Designing a nanobody against a Streptomyces ATPase domain

The surface this nanobody covers is the side of a helix, where leucines lie among polar and charged residues, together with a strand at the start of the chain and a proline-rich loop near its end. It belongs to a histidine kinase/HSP90-like ATPase domain-containing protein from Streptomyces, and the sequence here may be just one domain of it. All structures and binding effects below are computed, and only experiments could confirm them.

The target: MLLRTEFDAGGLPLLRSLVEEVGLRTGLAGAVRGALVQAVAEIAADAVEHGSGAGTVGIRSLDGALCCEVTEHGPGATAERSAGLGPRLAEALVTAPGAGGGRVRVHGTARGTSTTLSVPLPASATAPPATAPPAR

The starting nanobody: QWQLVESGGGLVQAGGSLRLSCTASGFTLSTGLTGWYRQTAGNEREWVAFITITGSTNYADSVKGRFTISRDNAKNTVYLQMNSLKPEDTAVYYCATLLYDGDFHLSWGQGTPVTVSS

The predicted pose of the binder on its target:
């Protein structure tokens, strides 16, 4: 897990910048990074507006892709689902030309909604430089 | 070991100013997003301002126009200039930075109390 962070309505600007920094420091090209950041922002904003108002973002590197999972916290099955545009906008962003063939999947559960999205990492991607001495 | 140390807190009258400092040792602050957060009794910690590795800044609506975040790379320090202070700015202020040591995570200082009296 590269990053796990919680968010709420007031935290959306911080979340956007955290995702952007992870993308930058993992080597995403500018267009791909921009698509990822905006896609995560749209999904998170949708979760705030149409969910419990809070959620979690998890970011990992898997099979040559940077994968983000946005999990909203809430009752899920009983929540009136507004026809939110977040996942559709996120899919358009990461599937656009220049975004490298990203994808979005949405999972509903009794406890909330999980949206997973991914964008390809460049073949030359390496682990980010350590900021502090390893805690190990 | 790495460490974040906040300083500059204290008691100030409403309308006054304070400058908080956050100095890092053991790592370079400019290589990660660094921000100021605050917490009042009984509430969750909230972000106040942050500065990115490229130098972009962002502020919570409640402090915009009154607070300024800046970074001095030579001193490995991030500042929060707080002007036109109000009693509702009373909180413990924390510095945090985005570190990578196999995972990205926010690393926190111990906090510096600020009290704004009316």
């Amino acid at each position: 897990m590269l990053l796990r962070t919680e968010f709420d309505a007031g935290g959306l600007p911080l979340l956007r910048s955290l995702v952007e920094e992870v993308g930058l420091r993992t080597g995403l090209a500018g267009a791909v990074r921009g698509a990822l950041v905006q896609a995560v922002a749209e999904i998170a904003a949708d979760a705030v507006e149409h969910g419990s108002g809070a959620g979690t973002v998890g970011i990992r590197s898997l099979d040559g892709a940077l994968c983000c999972e946005v999990t909203e916290h809430g009752p899920g099955a009983t929540a009136e689902r507004s026809a939110g545009l977040g996942p559709r906008l996120a899919e358009a962003l990461v599937t656009a030309p220049g975004a490298g063939g990203g994808r979005v999947r949405v999972h509903g559960t009794a406890r909330g909604t999980s949206t997973t999205l991914s964008v390809p990492l460049p073949a030359s991607a390496t682990a980010p430089p350590a900021t502090a001495p390893p805690a190990r | 070991q790495w460490q974040l140390v906040e300083s500059g807190g204290g008691l100030v009258q409403a309308g006054g100013s304070l400058r908080l400092s956050c100095t890092a040792s053991g790592f370079t602050l400019s290589t990660g997003l660094t921000g100021w957060y605050r917490q009042t009794a009984g509430n969750e910690r909230e972000w106040v301002a942050f500065i990115t590795i490229t130098g972009s800044t962002n502020y919570a609506d409640s402090v915009k126009g009154r607070f300024t975040i800046s970074r001095d790379n030579a001193k490995n320090t991030v500042y929060l200039q707080m002007n036109s202070l109000k009693p509702e700015d009373t909180a413990v202020y924390y510095c945090a930075t985005l570190l990578y040591d196999g995972d990205f995570h926010l690393s926190w200082g111990q906090g510096t109390p600020v009290t704004v009296s009316s």

Residues are numbered sequentially along each chain, with no antibody numbering scheme. At the start, the nanobody's binding loops, CDR1, CDR2 and CDR3, all meet the target helix between P13 and R25. CDR3 also reaches the target's strand at L2 and L3, and its tail at P128 and T131. Every swap is made in the nanobody, and each trial is compared with the baseline, the best design so far.

1. What happens when two CDR3 aromatics trade identities in Y100F+F104Y? Y100 rests on the target's P128 and hydrogen bonds through its backbone to T131. F104 sits among the target's L2, L3, V22, R25 and P128, pairing its backbone with that of L2. The combination is predicted to weaken binding severely. The variant has no reliable bound arrangement, so no new contacts explain why moving a hydroxyl matters, and neither swap can be blamed alone.

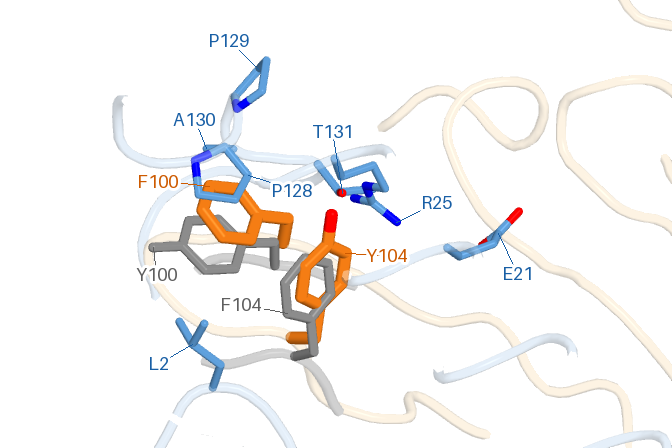
F104Y and Y100F overlaid on the starting pose near target L2, R25, P128 and T131, with old side chains in gray, new ones in orange and target residues in blue. Dashes in these pictures mark polar contacts in a single prediction; the text follows the consensus of the predictions, so the two can differ.

2. How does the design fare with two valines, N58V+F104V? N58, in CDR2, only grazes the target's P13, while F104 lies where the target's strand, helix and tail meet. This pair is predicted to be very damaging, and the nanobody cannot be placed with confidence. Valine may be too small to fill the space of the F104 ring, though N58V could contribute too.

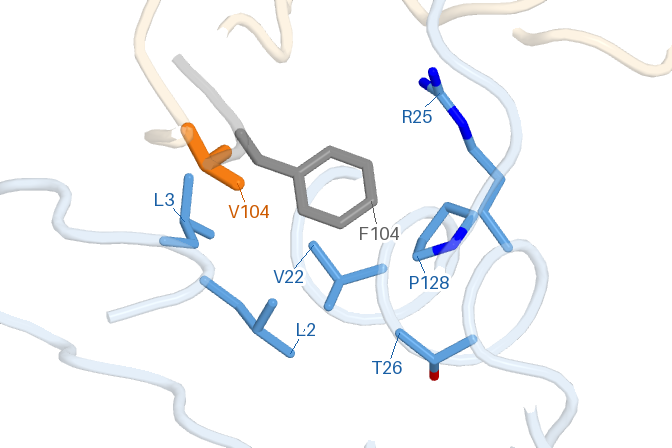
F104V overlaid on the starting pose, among target L2, L3, V22, R25 and P128.

3. What does D103S do at the edge of the interface? This CDR3 aspartate makes only glancing contact with the target's M1 and L2. The swap is predicted to improve binding, and it joins the baseline. Serine brushes the same residues just as lightly, so the contacts do not explain the gain. Removing a charge beside a hydrophobic patch may help, as might a change in the loop's preferred shape.

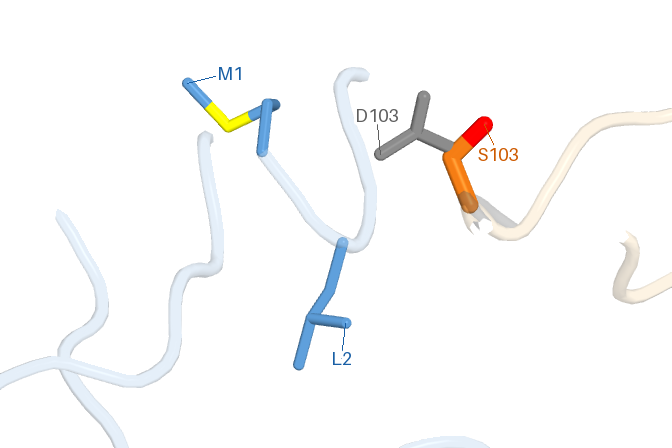
D103S beside target M1 and L2.

4. What comes of putting two serines into CDR2 with I53S+N58S? I53 lies against the target's L24 and R25, and N58 skims its P13. Together they are predicted to impair binding, so the baseline stands. S53 hydrogen bonds to the target's E21 through both side chain and backbone, while S58 meets the target's P13 and bonds to S17. In CDR1, however, T31 loses its backbone bond to target R25. The nanobody's L33 now leans on target E21 but loses its backbone bond there, along with its contact with L14. These losses plausibly outweigh the new polar contacts.

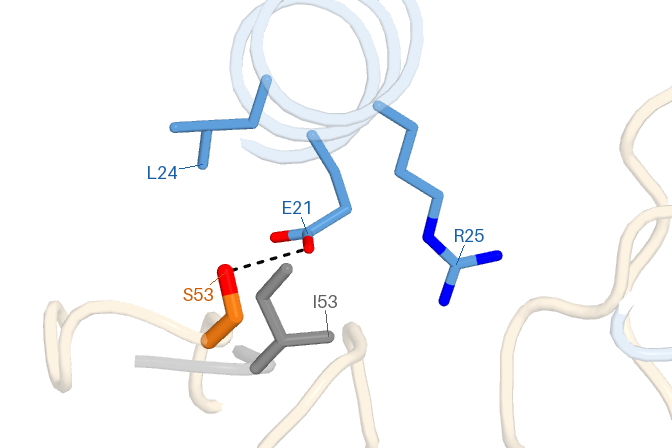
I53S with target E21, L24 and R25.

5. How does the interface respond to S56T+L98Y? S56, in CDR2, has no lasting contact with the target. L98, in CDR3, nestles against the target's L18 and E21 and bonds through its backbone to R25. Binding is predicted to weaken sharply, and no dependable complex emerges. A tyrosine may be too bulky for this spot on the helix, although the trial does not separate the two swaps.

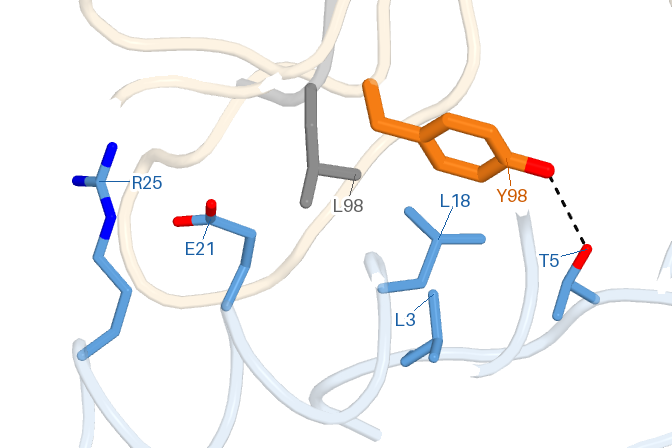
L98Y near target L3, L18, E21 and R25.

6. Does the position of a side chain's branch matter in L33I? This CDR1 leucine touches the target's L14 and S17, and its backbone bonds to E21. Modest as it looks, the swap is predicted to be highly damaging, leaving the bound position uncertain. Isoleucine is similarly hydrophobic but branches closer to the backbone, which may spoil a close fit against the helix.

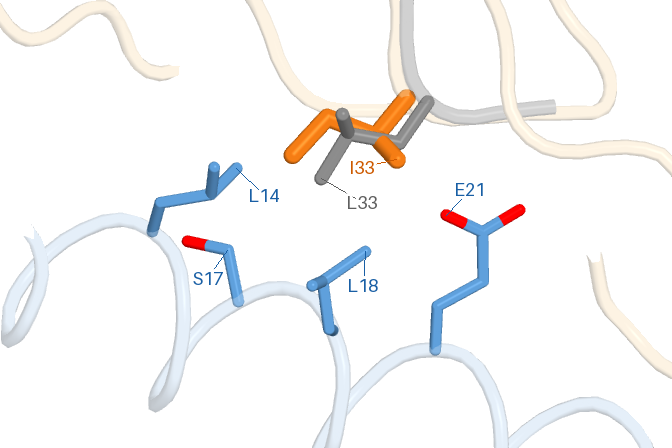
L33I facing target L14, S17, L18 and E21.

7. What if one ring is added and another removed, as in G32Y+F50V? G32, in CDR1, hardly reaches the target's E21 and R25, while F50, in CDR2, covers its P13, L14 and S17. The pair is predicted to strengthen binding, and both swaps join D103S in the baseline. Y32 lies against the target's R25 and T131 and hydrogen bonds to the latter, and V50 keeps the L14 and S17 contacts. The nanobody's W2 gains a bond to the backbone of target A132 and contact with P133, though some CDR1 contacts go, including the bond from T31 to target R25. Bridging helix and tail could be the benefit, but the smaller residue at position 50 might equally let the nanobody settle better.

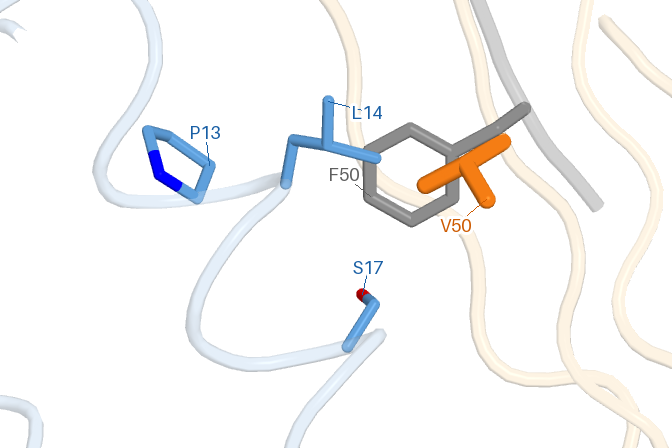
F50V beside target P13, L14 and S17.

8. What does F104Y do by itself? In this baseline, F104 still contacts the target's L2, L3, V22, R25 and P128. The swap is predicted to be tolerated, with no clear gain, so phenylalanine stays. Tyrosine keeps the backbone bond to L2 and the packing with L2, V22 and R25, but lets go of L3 and P128. Nearby, L99 and Y100 loosen their hold on target T131, while Y32 gains a bond to its backbone. The retained ring probably preserves the essential fit, and the hydroxyl seems to cost little in this setting.

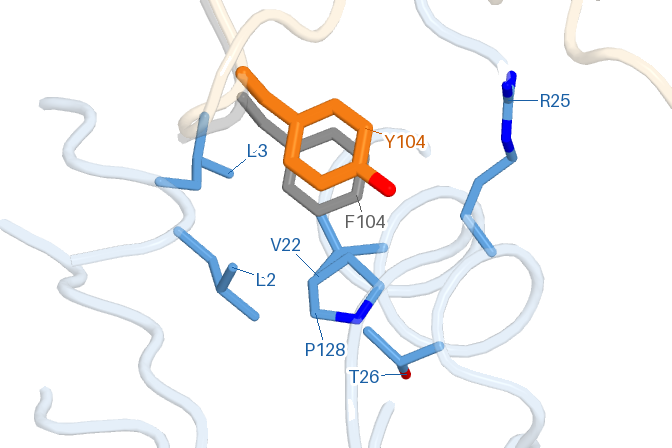
F104Y among target L2, L3, V22, R25 and P128.

9. How does leucine's isomer fare in CDR3, with L98I? L98 presses against the target's L18 and E21, with its backbone bonded to R25. This change is predicted to impair binding greatly, and there is no trustworthy complex to inspect. Taken with the tyrosine in trial 5, it suggests that the site depends on leucine's particular shape as well as its hydrophobicity.

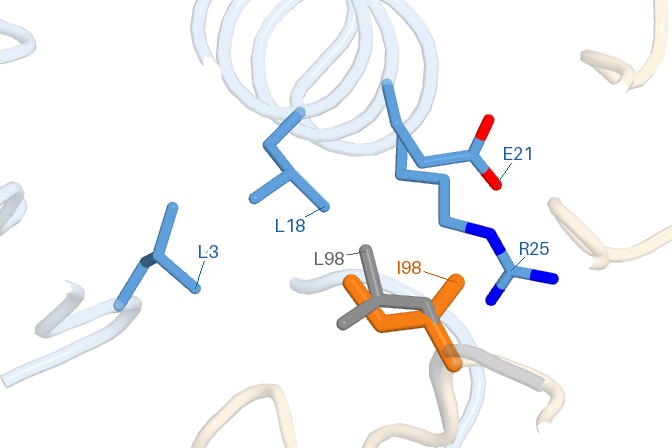
L98I near target L3, L18, E21 and R25.

10. What is the effect of removing a hydroxyl with Y100F alone? Y100 touches the target's L2 and P128 and bonds to T131 through its own backbone. Predicted binding is essentially unchanged, and the baseline keeps tyrosine. F100 holds those contacts and adds target A130, while the nanobody's W2 loses its bond to target A132. The hydroxyl is probably dispensable because the backbone does the bonding. Both swaps from trial 1 are thus tolerated singly, so their earlier cost may reflect either the combination or the older baseline.

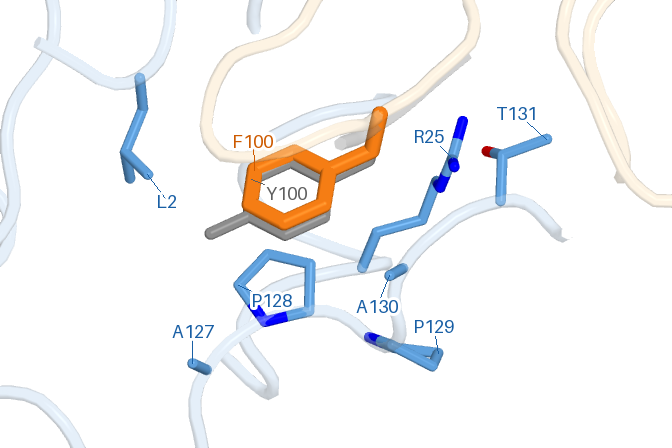
Y100F with target L2, R25 and the stretch from A127 to T131.

11. What happens when a ring gives way to an aliphatic side chain in F104L? F104 spans the target's L2, L3, V22, R25 and P128. The swap is predicted to weaken binding by a wide margin. Leucine keeps the backbone bond to L2 and still meets L2, V22 and R25, while the nanobody's L99 slips off target T131. The tolerated tyrosine shows this same pattern, so the missing contacts alone cannot explain the drop. More likely, the site favors a broad, flat aromatic surface, which would also fit the valine result in trial 2.

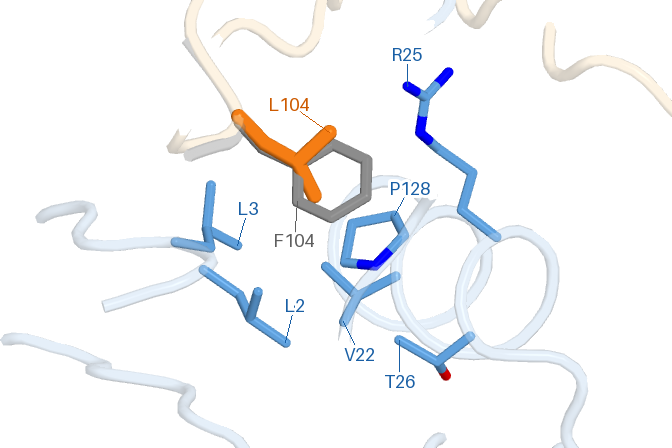
F104L surrounded by target L2, L3, V22, R25 and P128.

12. How does a positive charge sit against the helix in L33K? L33 now contacts the target's S17, L18 and E21, with a backbone bond to E21. A large loss of binding is predicted, and the model settles on no convincing placement. Lysine could in principle pair with the glutamate, but burying its charge near L18 may be costly. As with isoleucine, leucine's close fit is probably lost.

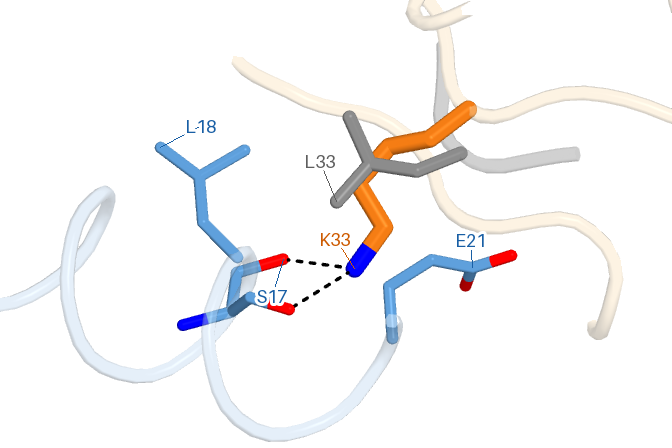
L33K facing target S17, L18 and E21.

13. What follows from replacing two tyrosines with Y32L+Y100N? Y32 lies on the target's R25 and bonds to T131, and Y100 meets the target's L2 and P128 while its backbone bonds to T131. The pair is predicted to be tolerated but brings no advantage, so it is not carried forward. Both new residues touch the target only lightly. Elsewhere, I53 gains a backbone bond to target E21, and W2 loses its bond to target A132. The rings' contacts may matter less than they appear to, or the new bond on the helix may compensate.

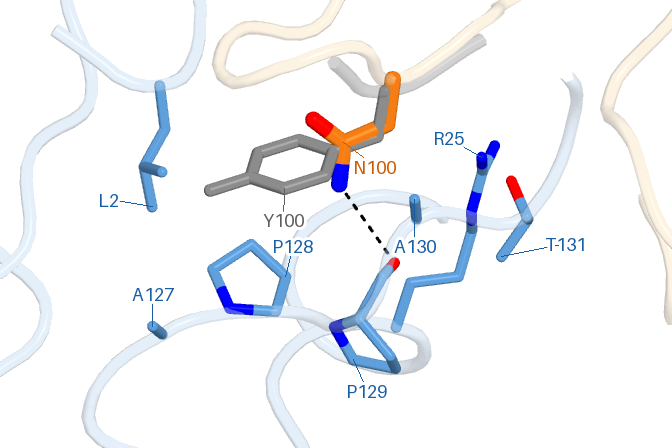
Y100N with target L2, R25 and the stretch from A127 to T131.

14. Does stiffening CDR1 with T28P make a difference? T28 has no persistent contact with the target. The swap is predicted to leave binding about where it is, and the baseline keeps threonine. Proline makes no steady contact either, and the loop apparently accommodates its restricted backbone.

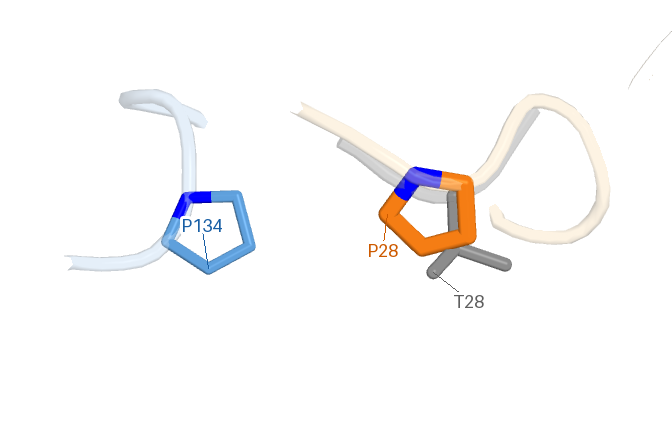
T28P shown with target P134.

15. What does I53S do when N58 is left in place? I53 now rests against the target's E21 and L24. The swap is predicted to be advantageous, and it enters the baseline. Serine trades that packing for hydrogen bonds to E21 from its side chain and backbone, and a small donor likely suits the carboxylate better than a hydrocarbon does. The contrast with trial 4 casts suspicion on N58S, though the baseline has also acquired G32Y+F50V since then.

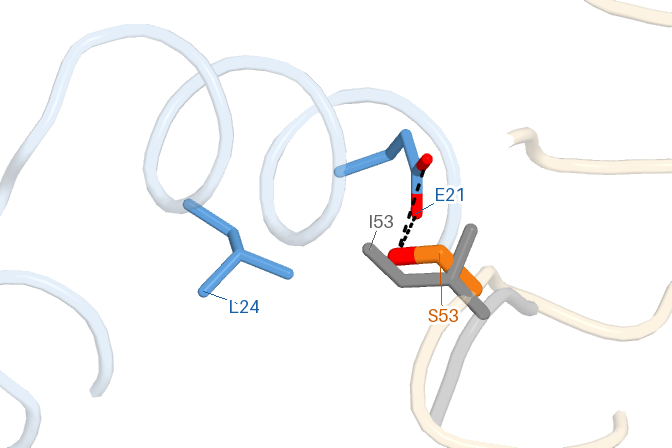
I53S beside target E21 and L24.

The best design overall is G32Y+F50V+I53S+D103S. It is predicted to bind far better than the starting nanobody, with a confidently modelled interface.

Its sequence: QWQLVESGGGLVQAGGSLRLSCTASGFTLSTYLTGWYRQTAGNEREWVAVITSTGSTNYADSVKGRFTISRDNAKNTVYLQMNSLKPEDTAVYYCATLLYDGSFHLSWGQGTPVTVSS

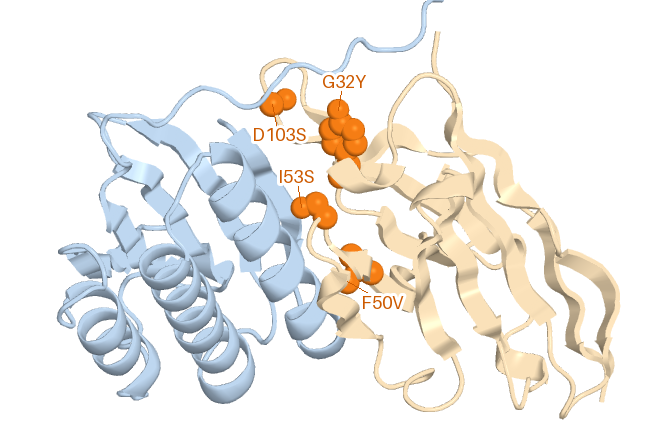
The whole final complex, with the target in pale blue, the nanobody in pale orange and the side chains changed by G32Y+F50V+I53S+D103S as orange spheres.

What does this target want from a binder? The predictions favor a closely fitted hydrophobic core: leucines at nanobody positions 33 and 98 against the target's L18 and E21, and an aromatic ring at 104 among the target's L2, V22 and R25. Each of these nanobody residues also hydrogen bonds through its backbone, which may be why side chain shape matters so much.

Around that core, they favor a small hydrogen bond donor at 53, facing target E21, and serine over aspartate at 103. Tyrosine at 32 and valine at 50 are favored as a pair. Asparagine at 58, which bonds to the target's P13 backbone and S17 in the final model, seems worth keeping. Positions 28 and 100 look more permissive, and 32 accepts leucine alongside Y100N.

The changes to avoid, by these predictions, are isoleucine at 33 or 98, lysine at 33, probably a bulky ring at 98, and loss of the ring at 104. Swaps that are tolerated separately, such as Y100F and F104Y, should not be assumed safe together.